# Tuning a minibinder against YhhX

The target is the bacterial putative oxidoreductase YhhX.

Target sequence: MLTIAYIGNGKSANRYHLPFSLKLKDKIKVKTIYSRTKTTAWKRIEGVHYTTDINDIYNDPEIQLVVVSTPSSLHFQIGKAVLEHGKNALIEKPFTETYQEAKELFDLAKSKGLLVQCYQNRRYNSDF

Starting binder: SEEDEFVRLLRRAAREILRDVSGDSEEAKEAAKAFLYAIFVTLLRQTRDERDKRLYRRFLRENF

A model of the two together, with the target as the first chain:
């Protein structure tokens, strides 16, 4: 069982990633969805913990993969924090604002044996 | 047969997602592929079972 969380509860999360998660329901678990402020724009999913405290994700050892779907200006800092807390990251496009930021995230993930991935990245790595 | 049911069912569901989005927008197809890639690589890195590793790698090779 793979346990995942979302940092961001906006359009991309609700239109693409969450419906895909529901198709995988007996194989993956969506545990926690973080948003900066509480919202009623989207239907809540039964059994999911909705929070405005990001430490509910960072400090939960069950969570193994974090989908980052915040505004792009936050991708680097949040992606870095996810990796620093020992969790794999899937980051919404655009990945980061600069090449140096992207390099730092990939280097950090590699040093910790973690995955960082952008869902617009067509260069899927063959280092399985 | 109970040992490999999880991996078999996961691969089946993932292939259905890819099939369902094949006629959709490029954005939907890219989102599905990135999502499934992240899931299968994460599982591949976590498992100690060499049979399960081979099945995860096979899915990744066939679809990425």
């Amino acid at each position: 069982m793979l346990t995942i969380a979302y940092i961001g509860n906006g359009k991309s999360a609700n239109r693409y990633h969450l419906p895909f998660s529901l198709k995988l329901k007996d194989k993956i678990k969506v545990k926690t969805i973080y948003s900066r402020t509480k919202t009623t724009a989207w239907k809540r999913i039964e059994g999911v913990h909705y929070t405005t405290d990001i430490n509910d994700i960072y400090n939960d050892p069950e969570i193994q993969l974090v989908v980052v779907s915040t505004p792009s200006s936050l991708h680097f800092q949040i992606g870095k924090a996810v990796l620093e807390h020992g969790k794999n990251a899937l980051i919404e496009k655009p990945f980061t604002e600069t090449y140096q930021e992207a390099k730092e995230l990939f280097d950090l993930a590699k040093s910790k044996g973690l995955l960082v991935q952008c869902y617009q990245n067509r260069r899927y790595n063959s280092d399985f | 047969s109970e040992e490999d049911e999880f991996v078999r069912l996961l691969r089946r569901a993932a292939r259905e997602i890819l099939r369902d989005v094949s006629g959709d927008s490029e954005e939907a197809k890219e989102a599905a592929k990135a999502f499934l890639y992240a899931i299968f690589v994460t599982l591949l890195r976590q498992t100690r079972d060499e049979r399960d590793k081979r099945l995860y790698r096979r899915f990744l090779r066939e679809n990425f």

All structures and effects on binding described here were computed, and none was measured.

## 1. Lys33Arg/Phe35Leu/Thr42Ile

In the binder's second helix, Lys33 grazed target Tyr124, Phe35 lay against target Ile4, Phe20, Ser21, Ile28 and Leu90, and Thr42 skimmed a patch around target Leu2. Predicted affinity rose, and this mutant became the parent sequence. Arg33 made no lasting contact, Leu35 kept Phe20 and Ser21, and Ile42 settled against target Leu2, Leu65 and Asn88. Replacing a hydroxyl with hydrocarbon plausibly suited that largely nonpolar patch, although no mutation was tested alone.

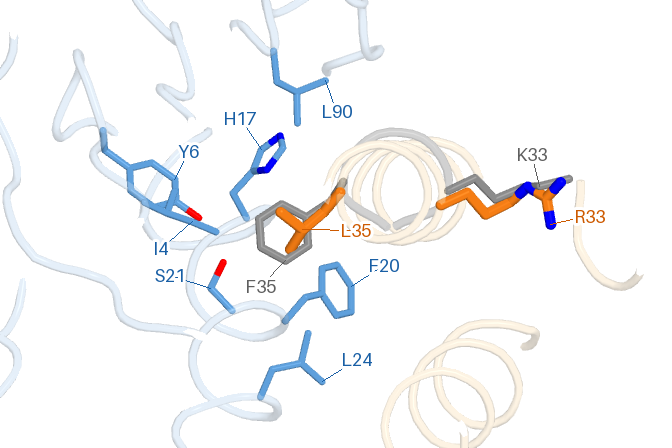
Phe35Leu and Lys33Arg with target Phe20, Ser21 and Leu90; old side chains are gray, new ones orange and target residues blue. Throughout, dashed lines are the polar contacts of just the one model drawn; some don't hold up in repeat predictions, and the text doesn't count them.

## 2. Ala28Glu/Phe64Gln

Binder Ala28 lightly touched target Tyr16 and Phe20, while the terminal Phe64 had no steady partner. Predicted binding was greatly reduced. The mutant could not be placed reliably, so any explanation is tentative, but a carboxylate may fit poorly beside two aromatic rings.

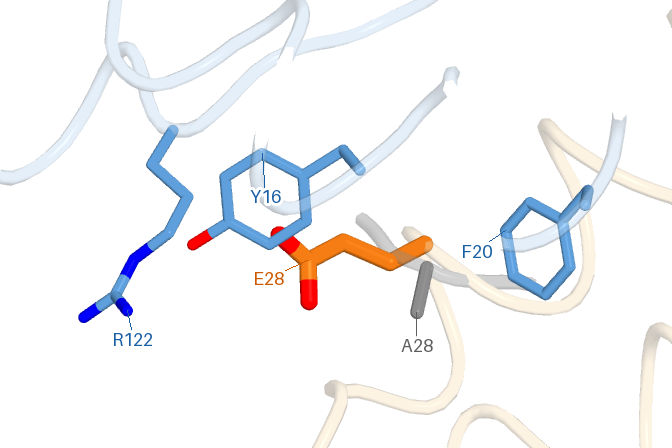
Ala28Glu laid onto the parent's pose, with target Tyr16, Phe20 and Arg122.

## 3. Ala31Gly/Leu35His

Binder Ala31 rested on target Tyr16 and His17, and Leu35 on target Phe20 and Ser21. Predicted affinity fell sharply. The binder shifted, Gly31 lost its contacts, and His35 hydrogen-bonded to target His17. That bond probably could not repay the lost nonpolar packing, and glycine also tends to destabilize helices.

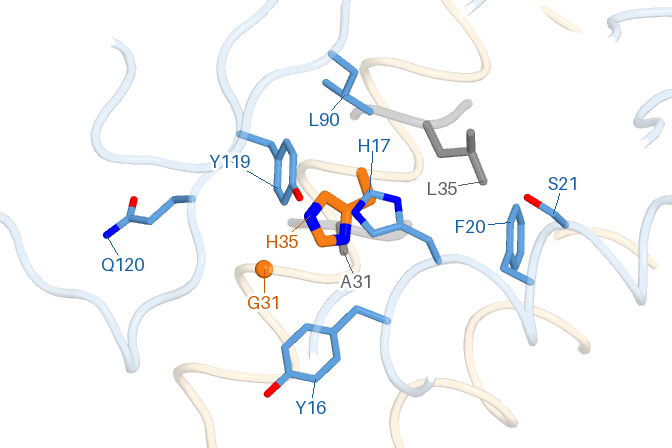
Leu35His and Ala31Gly with target Tyr16, His17, Phe20 and Ser21.

## 4. Leu10Arg/Ala38Lys/Gln46Tyr

Binder Leu10 contacted target Lys27, Ala38 sat against target Leu65, and Gln46 brushed target Leu2 and Gln64. The result was a large predicted loss, with no trustworthy pose. Lys38 may have forced a long, charged chain into a tight hydrophobic site, and Arg10 may have repelled Lys27.

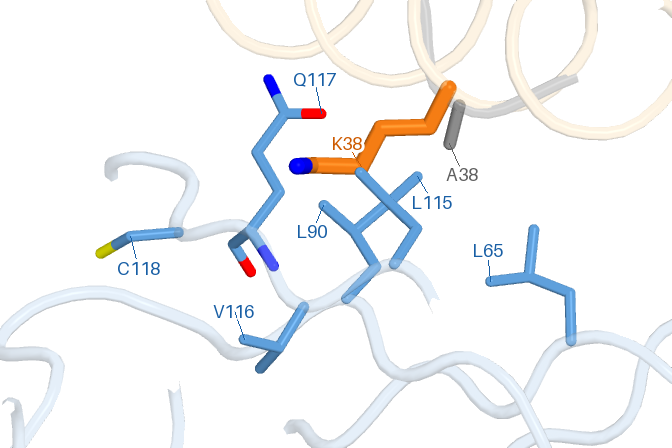
Ala38Lys laid onto the parent's pose, with target Leu65, Leu90 and Leu115.

## 5. Phe6Tyr/Ile17Val/Leu43Phe

On the binder's first helix, Phe6 leaned on target Lys27 and Ile17 spanned target Phe20, Lys23 and Leu24; on the second, Leu43 grazed target Leu2. The mutations were predicted to impair binding severely. Phe43 reached Leu2 and Lys27, but Tyr6 hardly met Lys27 and Val17 lost Leu24. Looser packing along the first helix may explain this.

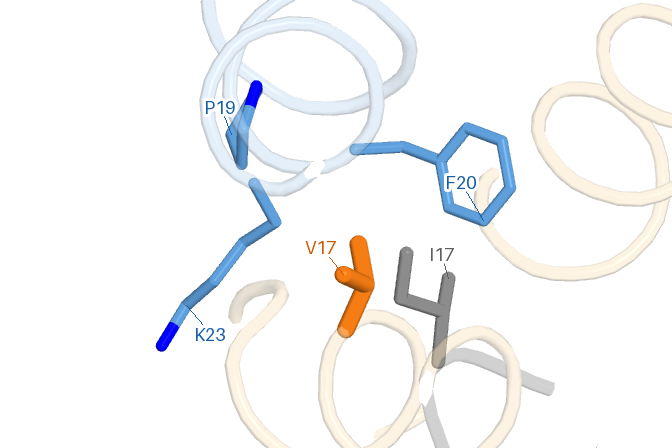
Ile17Val with target Pro19, Phe20 and Lys23, the parent laid onto the new pose.

## 6. Phe6Leu/Glu27Arg

Binder Phe6 touched target Lys27, whereas binder Glu27 had no consistent contact. Predicted affinity decreased steeply. Leu6 kept the lysine contact, and Arg27 reached target Tyr16 but came close to target Lys93. Repulsion between these positive charges is a likely contributor.

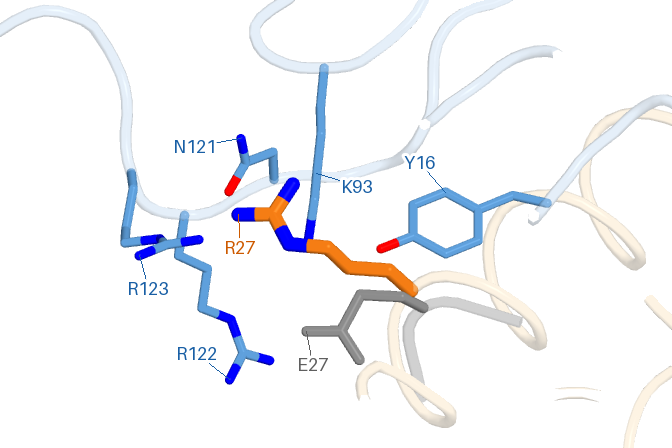
Glu27Arg with target Tyr16, Lys93 and Arg122.

## 7. Leu9Glu/Tyr37Arg/Ile42Thr

Binder Leu9 skimmed target Lys27, Tyr37 lay on target Gln117, and Ile42 met target Leu2, Leu65 and Asn88. Predicted binding was much reduced. The binder moved, and its first helix lost its hold on Lys27. Arg37 hydrogen-bonded to Gln117, but Thr42 retained only Leu2. Giving up both an aromatic ring and nonpolar bulk probably loosened the second helix.

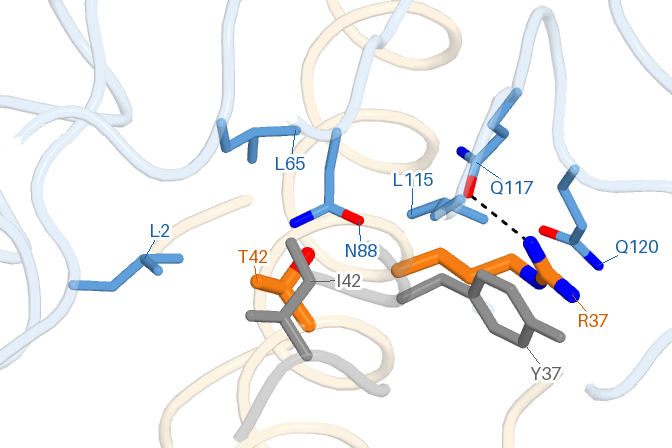
Ile42Thr and Tyr37Arg with target Leu2, Leu65, Asn88 and Gln117.

## 8. Leu9Phe/Glu27Thr/Ala32His

Binder Leu9 just reached target Lys27, Glu27 lacked a stable partner, and Ala32 touched target Phe20. A large predicted loss followed. In a shifted pose, Phe9 met target Lys23 and Leu24, Thr27 met target Tyr16, and His32 hydrogen-bonded to the Tyr16 backbone. The two new rings may have displaced the first helix, since binder Ile17 lost Leu24 and Leu10 lost Lys27.

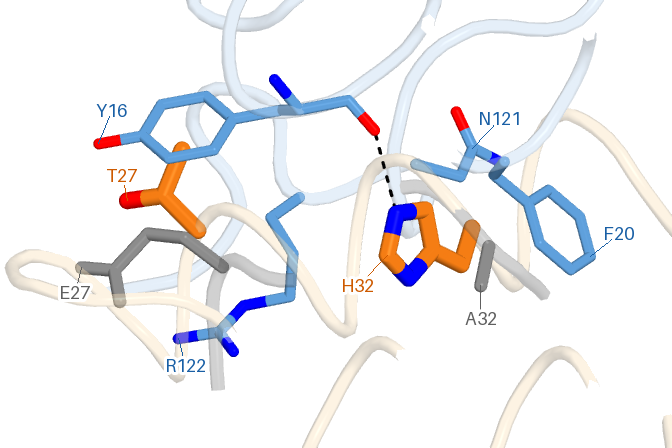
Ala32His and Glu27Thr with target Tyr16 and Phe20.

## 9. Ala31Leu/Ala34Asn

Binder Ala31 sat against target Tyr16 and His17, and Ala34 against target Leu90 and Tyr119. Predicted affinity dropped markedly. The pose changed, with Leu31 trading His17 for Tyr119 and Asn34 losing Leu90. These alanines probably let the helix lie close to the target, leaving little room for larger side chains.

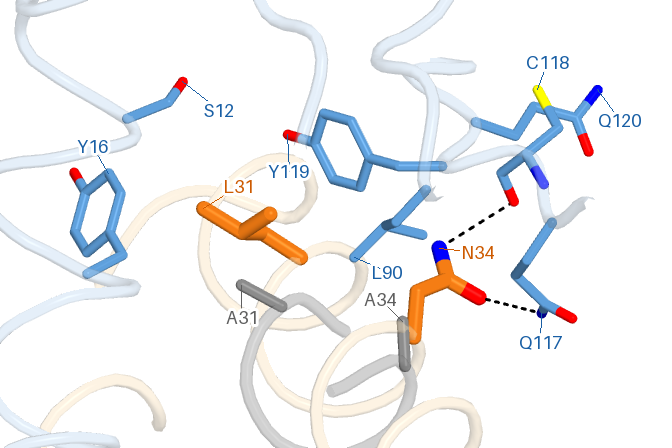
Ala31Leu and Ala34Asn with target Tyr16, Leu90 and Tyr119.

## 10. Ala28Leu/Leu35Ala

Binder Ala28 brushed target Tyr16 and Phe20, and Leu35 covered target Phe20 and Ser21. The pair was predicted to impair binding greatly, and the binder's position became uncertain. Leu28 may have crowded the rings, while Ala35 may have left a cavity.

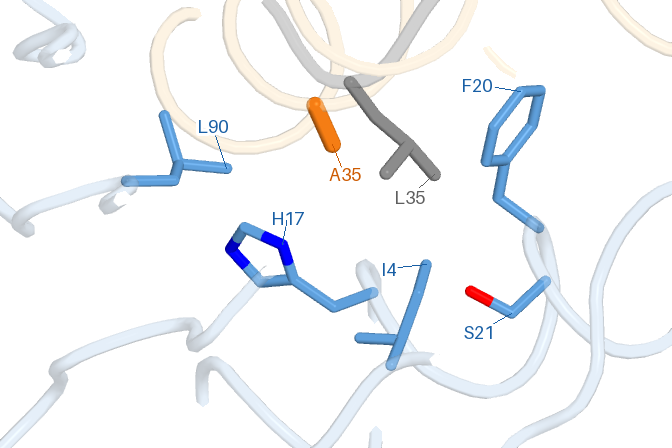
Leu35Ala with target Phe20, Ser21 and Leu90.

## 11. Leu9Glu/Ala34Gly/Ile42Val

Binder Leu9 grazed target Lys27, Ala34 contacted target Leu90 and Tyr119, and Ile42 lay on target Leu2, Leu65 and Asn88. Predicted affinity fell a long way. Glu9 found no steady partner, Gly34 kept only faint contacts, and Val42 lost Leu65. Removing one carbon at each of two packed sites probably left gaps, and glycine may have weakened the helix.

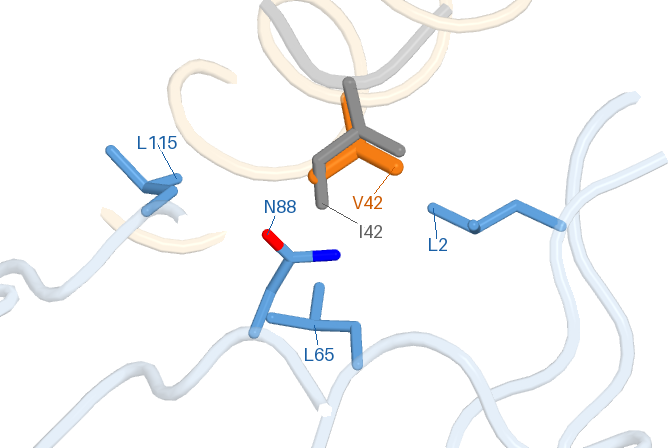
Ile42Val with target Leu2, Leu65 and Asn88.

## 12. Arg11Val/Gln46Lys

Binder Arg11 made no regular target contact, and Gln46 lightly touched target Leu2 and Gln64. Predicted binding was improved, and both mutations entered the parent sequence. Val11 stayed off the interface and Lys46 only grazed Gln64, so their own contacts do not explain the result. Elsewhere, binder Tyr37 gained target Tyr124 and a hydrogen bond to the target's Asn125 backbone, and binder Leu44 reached target Phe128.

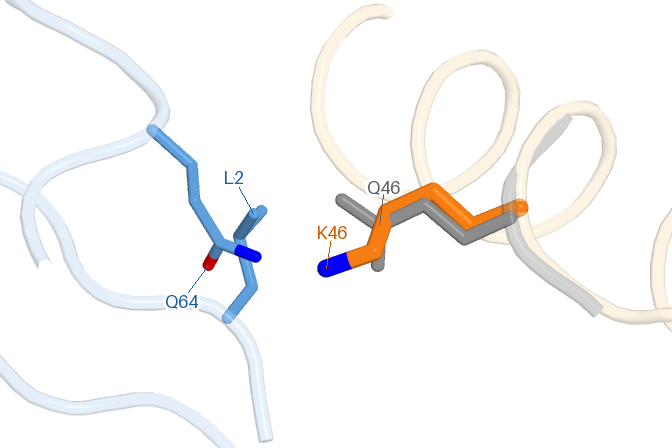
Gln46Lys with target Leu2 and Gln64.

## 13. Glu26Ser/Ala32Leu/Tyr37Trp

Binder Glu26 had no lasting contact, Ala32 touched target Phe20, and Tyr37 lay on target Gln117 and Tyr124 while bonding to the Asn125 backbone. Predicted affinity decreased. Ser26 remained unengaged and Leu32 kept Phe20, while Trp37 added target Leu115 but lost the hydrogen bond. The larger ring or leucine's shape may have fitted less well, though the contacts give no clear answer.

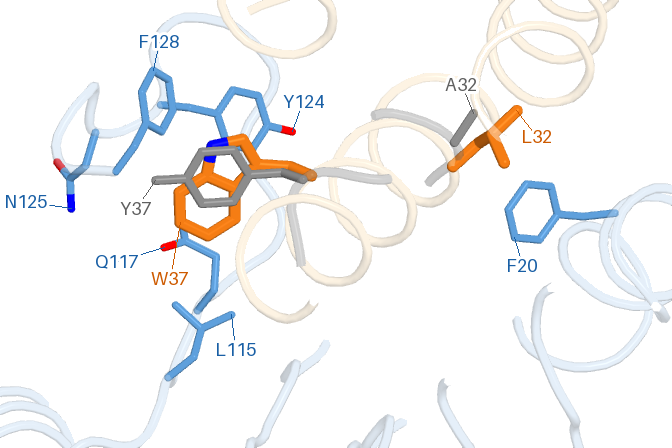
Tyr37Trp and Ala32Leu with target Phe20, Leu115, Gln117 and Tyr124.

## 14. Leu35Asp/Ile39Val/Lys46Ile

Binder Leu35 now contacted target His17, Phe20 and Ser21, Ile39 nestled among target Leu2, Ile4 and Ile28, and Lys46 skimmed target Gln64. There was a heavy predicted loss. Asp35 hydrogen-bonded to His17, Val39 lost Ile4 and Ile28, and Ile46 still only skimmed Gln64. Burying a charge while shrinking its hydrophobic neighbour was probably costly.

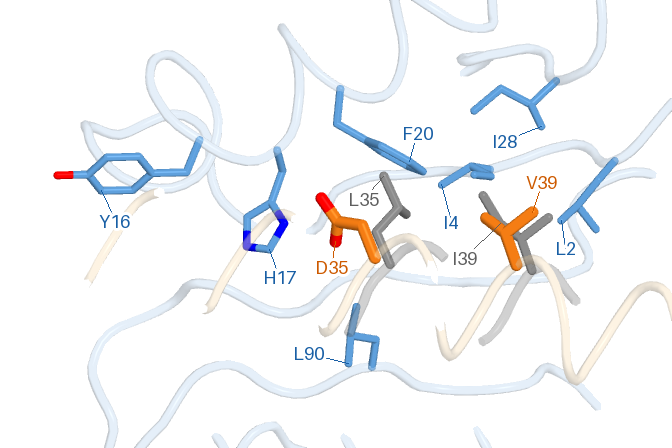
Leu35Asp and Ile39Val with target Ile4, His17, Phe20 and Ile28.

## 15. Val7Ala/Leu9Glu

Binder Val7 had no steady partner, and Leu9 brushed target Lys27. Predicted binding was essentially unchanged, and the parent sequence was retained. Ala7 stayed clear of the target, while Glu9 formed a salt bridge with Lys27. Exposed ion pairs often add little because water already solvates both charges.

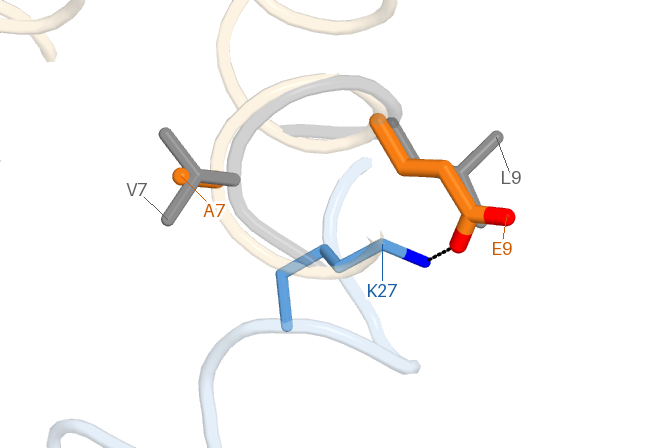
Leu9Glu and Val7Ala with target Lys27.

## 16. Tyr37Met/Leu43Val

Binder Tyr37 engaged target Gln117, Tyr124 and the Asn125 backbone, and Leu43 just touched target Leu2. Predicted affinity decreased substantially. Met37 kept only Gln117, Val43 lost contact, and binder Leu44 and Leu60 both left target Phe128. A flat ring at 37 may help organize this end of the interface in a way flexible methionine cannot.

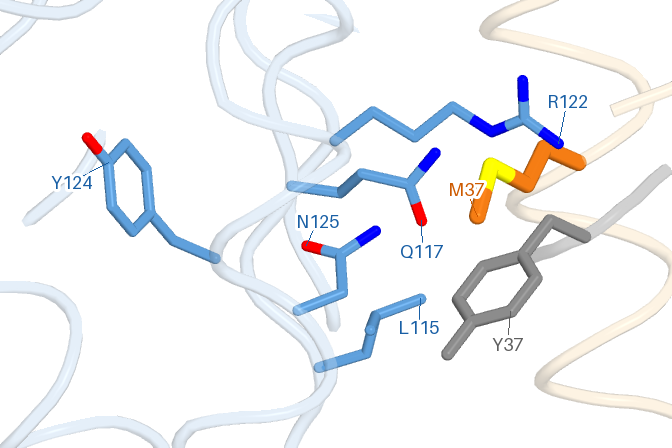
Tyr37Met with target Gln117, Tyr124 and Asn125.

## 17. Asp20Glu/Lys46Asn/Leu60Ala

Binder Asp20 grazed target Lys23, Lys46 grazed target Gln64, and Leu60, in the third helix, rested on target Phe128. The mutations were predicted to impair binding. Glu20 formed a salt bridge with Lys23 and Asn46 stayed peripheral, while binder Tyr37 switched its hydrogen bond from target Asn125 to Asp127. Ala60 still touched Phe128 but probably covered less of the ring.

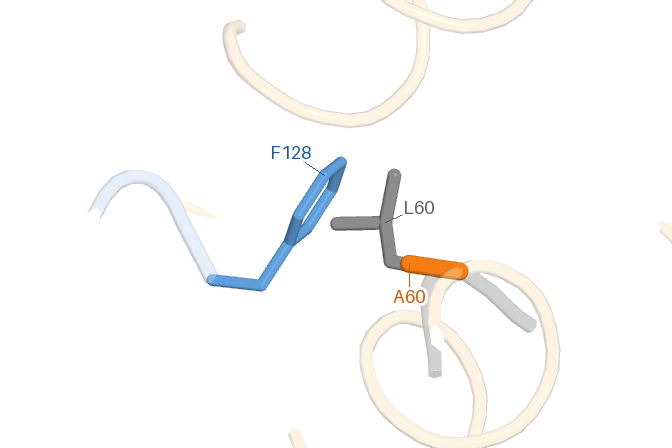
Leu60Ala with target Phe128.

## 18. Val21Ile/Tyr37Phe/Phe64Tyr

Binder Val21 contacted target Phe20, and Phe64 now contacted target Tyr124, which Tyr37 touched along with Gln117 and the Asn125 backbone. Predicted binding stayed about level, so the parent sequence stood. All three replacements preserved the packing, although Phe37 could not form the hydrogen bond to Asn125. This suggests that the ring at 37 mattered more than its hydroxyl.

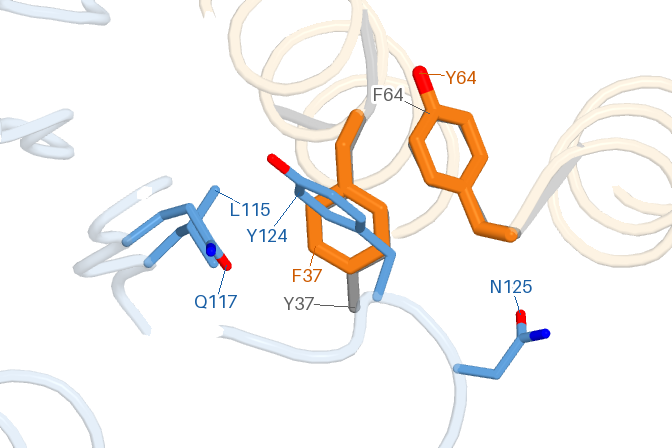
Tyr37Phe and Phe64Tyr with target Gln117, Tyr124 and Asn125.

## 19. Leu9Glu/Ala32Ile

Binder Leu9 lightly touched target Lys27, and Ala32 sat against target Phe20. Predicted affinity increased, and both mutations were kept. Glu9 paired with Lys27 and Ile32 lay on Phe20, while binder Asp20 formed a salt bridge with target Lys23 and Ala31 gained a backbone hydrogen bond to target His17. Since Leu9Glu brought no predicted gain alongside Val7Ala, better coverage of Phe20 by Ile32 is a plausible cause, though it was not isolated. Shape may matter, because the mutants carrying leucine or histidine here fared worse.

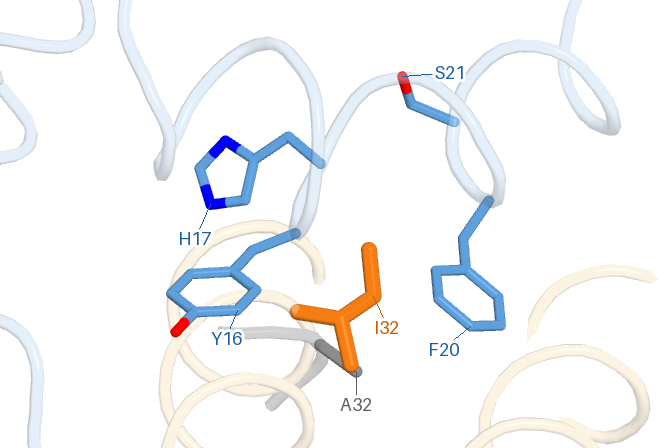
Ala32Ile with target Tyr16, His17, Phe20 and Ser21.

## The best design and what the predictions favor

Mutant 19 was the best overall, combining the mutations of mutants 1, 12 and 19. Its interface was modelled with confidence, and its predicted binding was greatly improved over the start.

Final binder: SEEDEFVRELVRAAREILRDVSGDSEEAKEAIRALLYAIFVILLRKTRDERDKRLYRRFLRENF

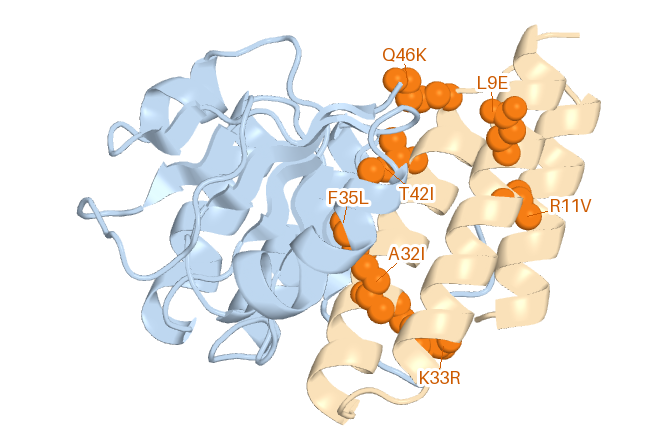
The final complex, with the target pale blue, the binder pale orange and side chains that differ from the start as orange spheres.

Mutations always came in groups, so preferences at single positions are inferences. The predictions favored a second helix with medium-sized hydrophobic side chains: Ile32 on target Phe20, Leu35 by target His17 and Leu90, Ile39 among target Leu2, Ile4 and Ile28, and Ile42 against target Leu2, Leu65 and Asn88. Between these, they favored alanine at binder positions 28, 31, 34 and 38.

At one end, they favored tyrosine or phenylalanine at binder position 37 against target Gln117 and Tyr124, with Leu44 and Leu60 covering target Phe128. On the first helix, they favored keeping Ile17 across target Phe20, Lys23 and Leu24, and Phe6 and Leu10 against target Lys27. Acidic residues at binder positions 9 and 20 complemented those lysines but seemed secondary.

The predictions argued against polar or charged side chains in the hydrophobic centre, glycine or added bulk at the close-fitting alanines, smaller replacements for the packed isoleucines, and positive charge near target Lys93. New hydrogen bonds generally did not make up for lost packing.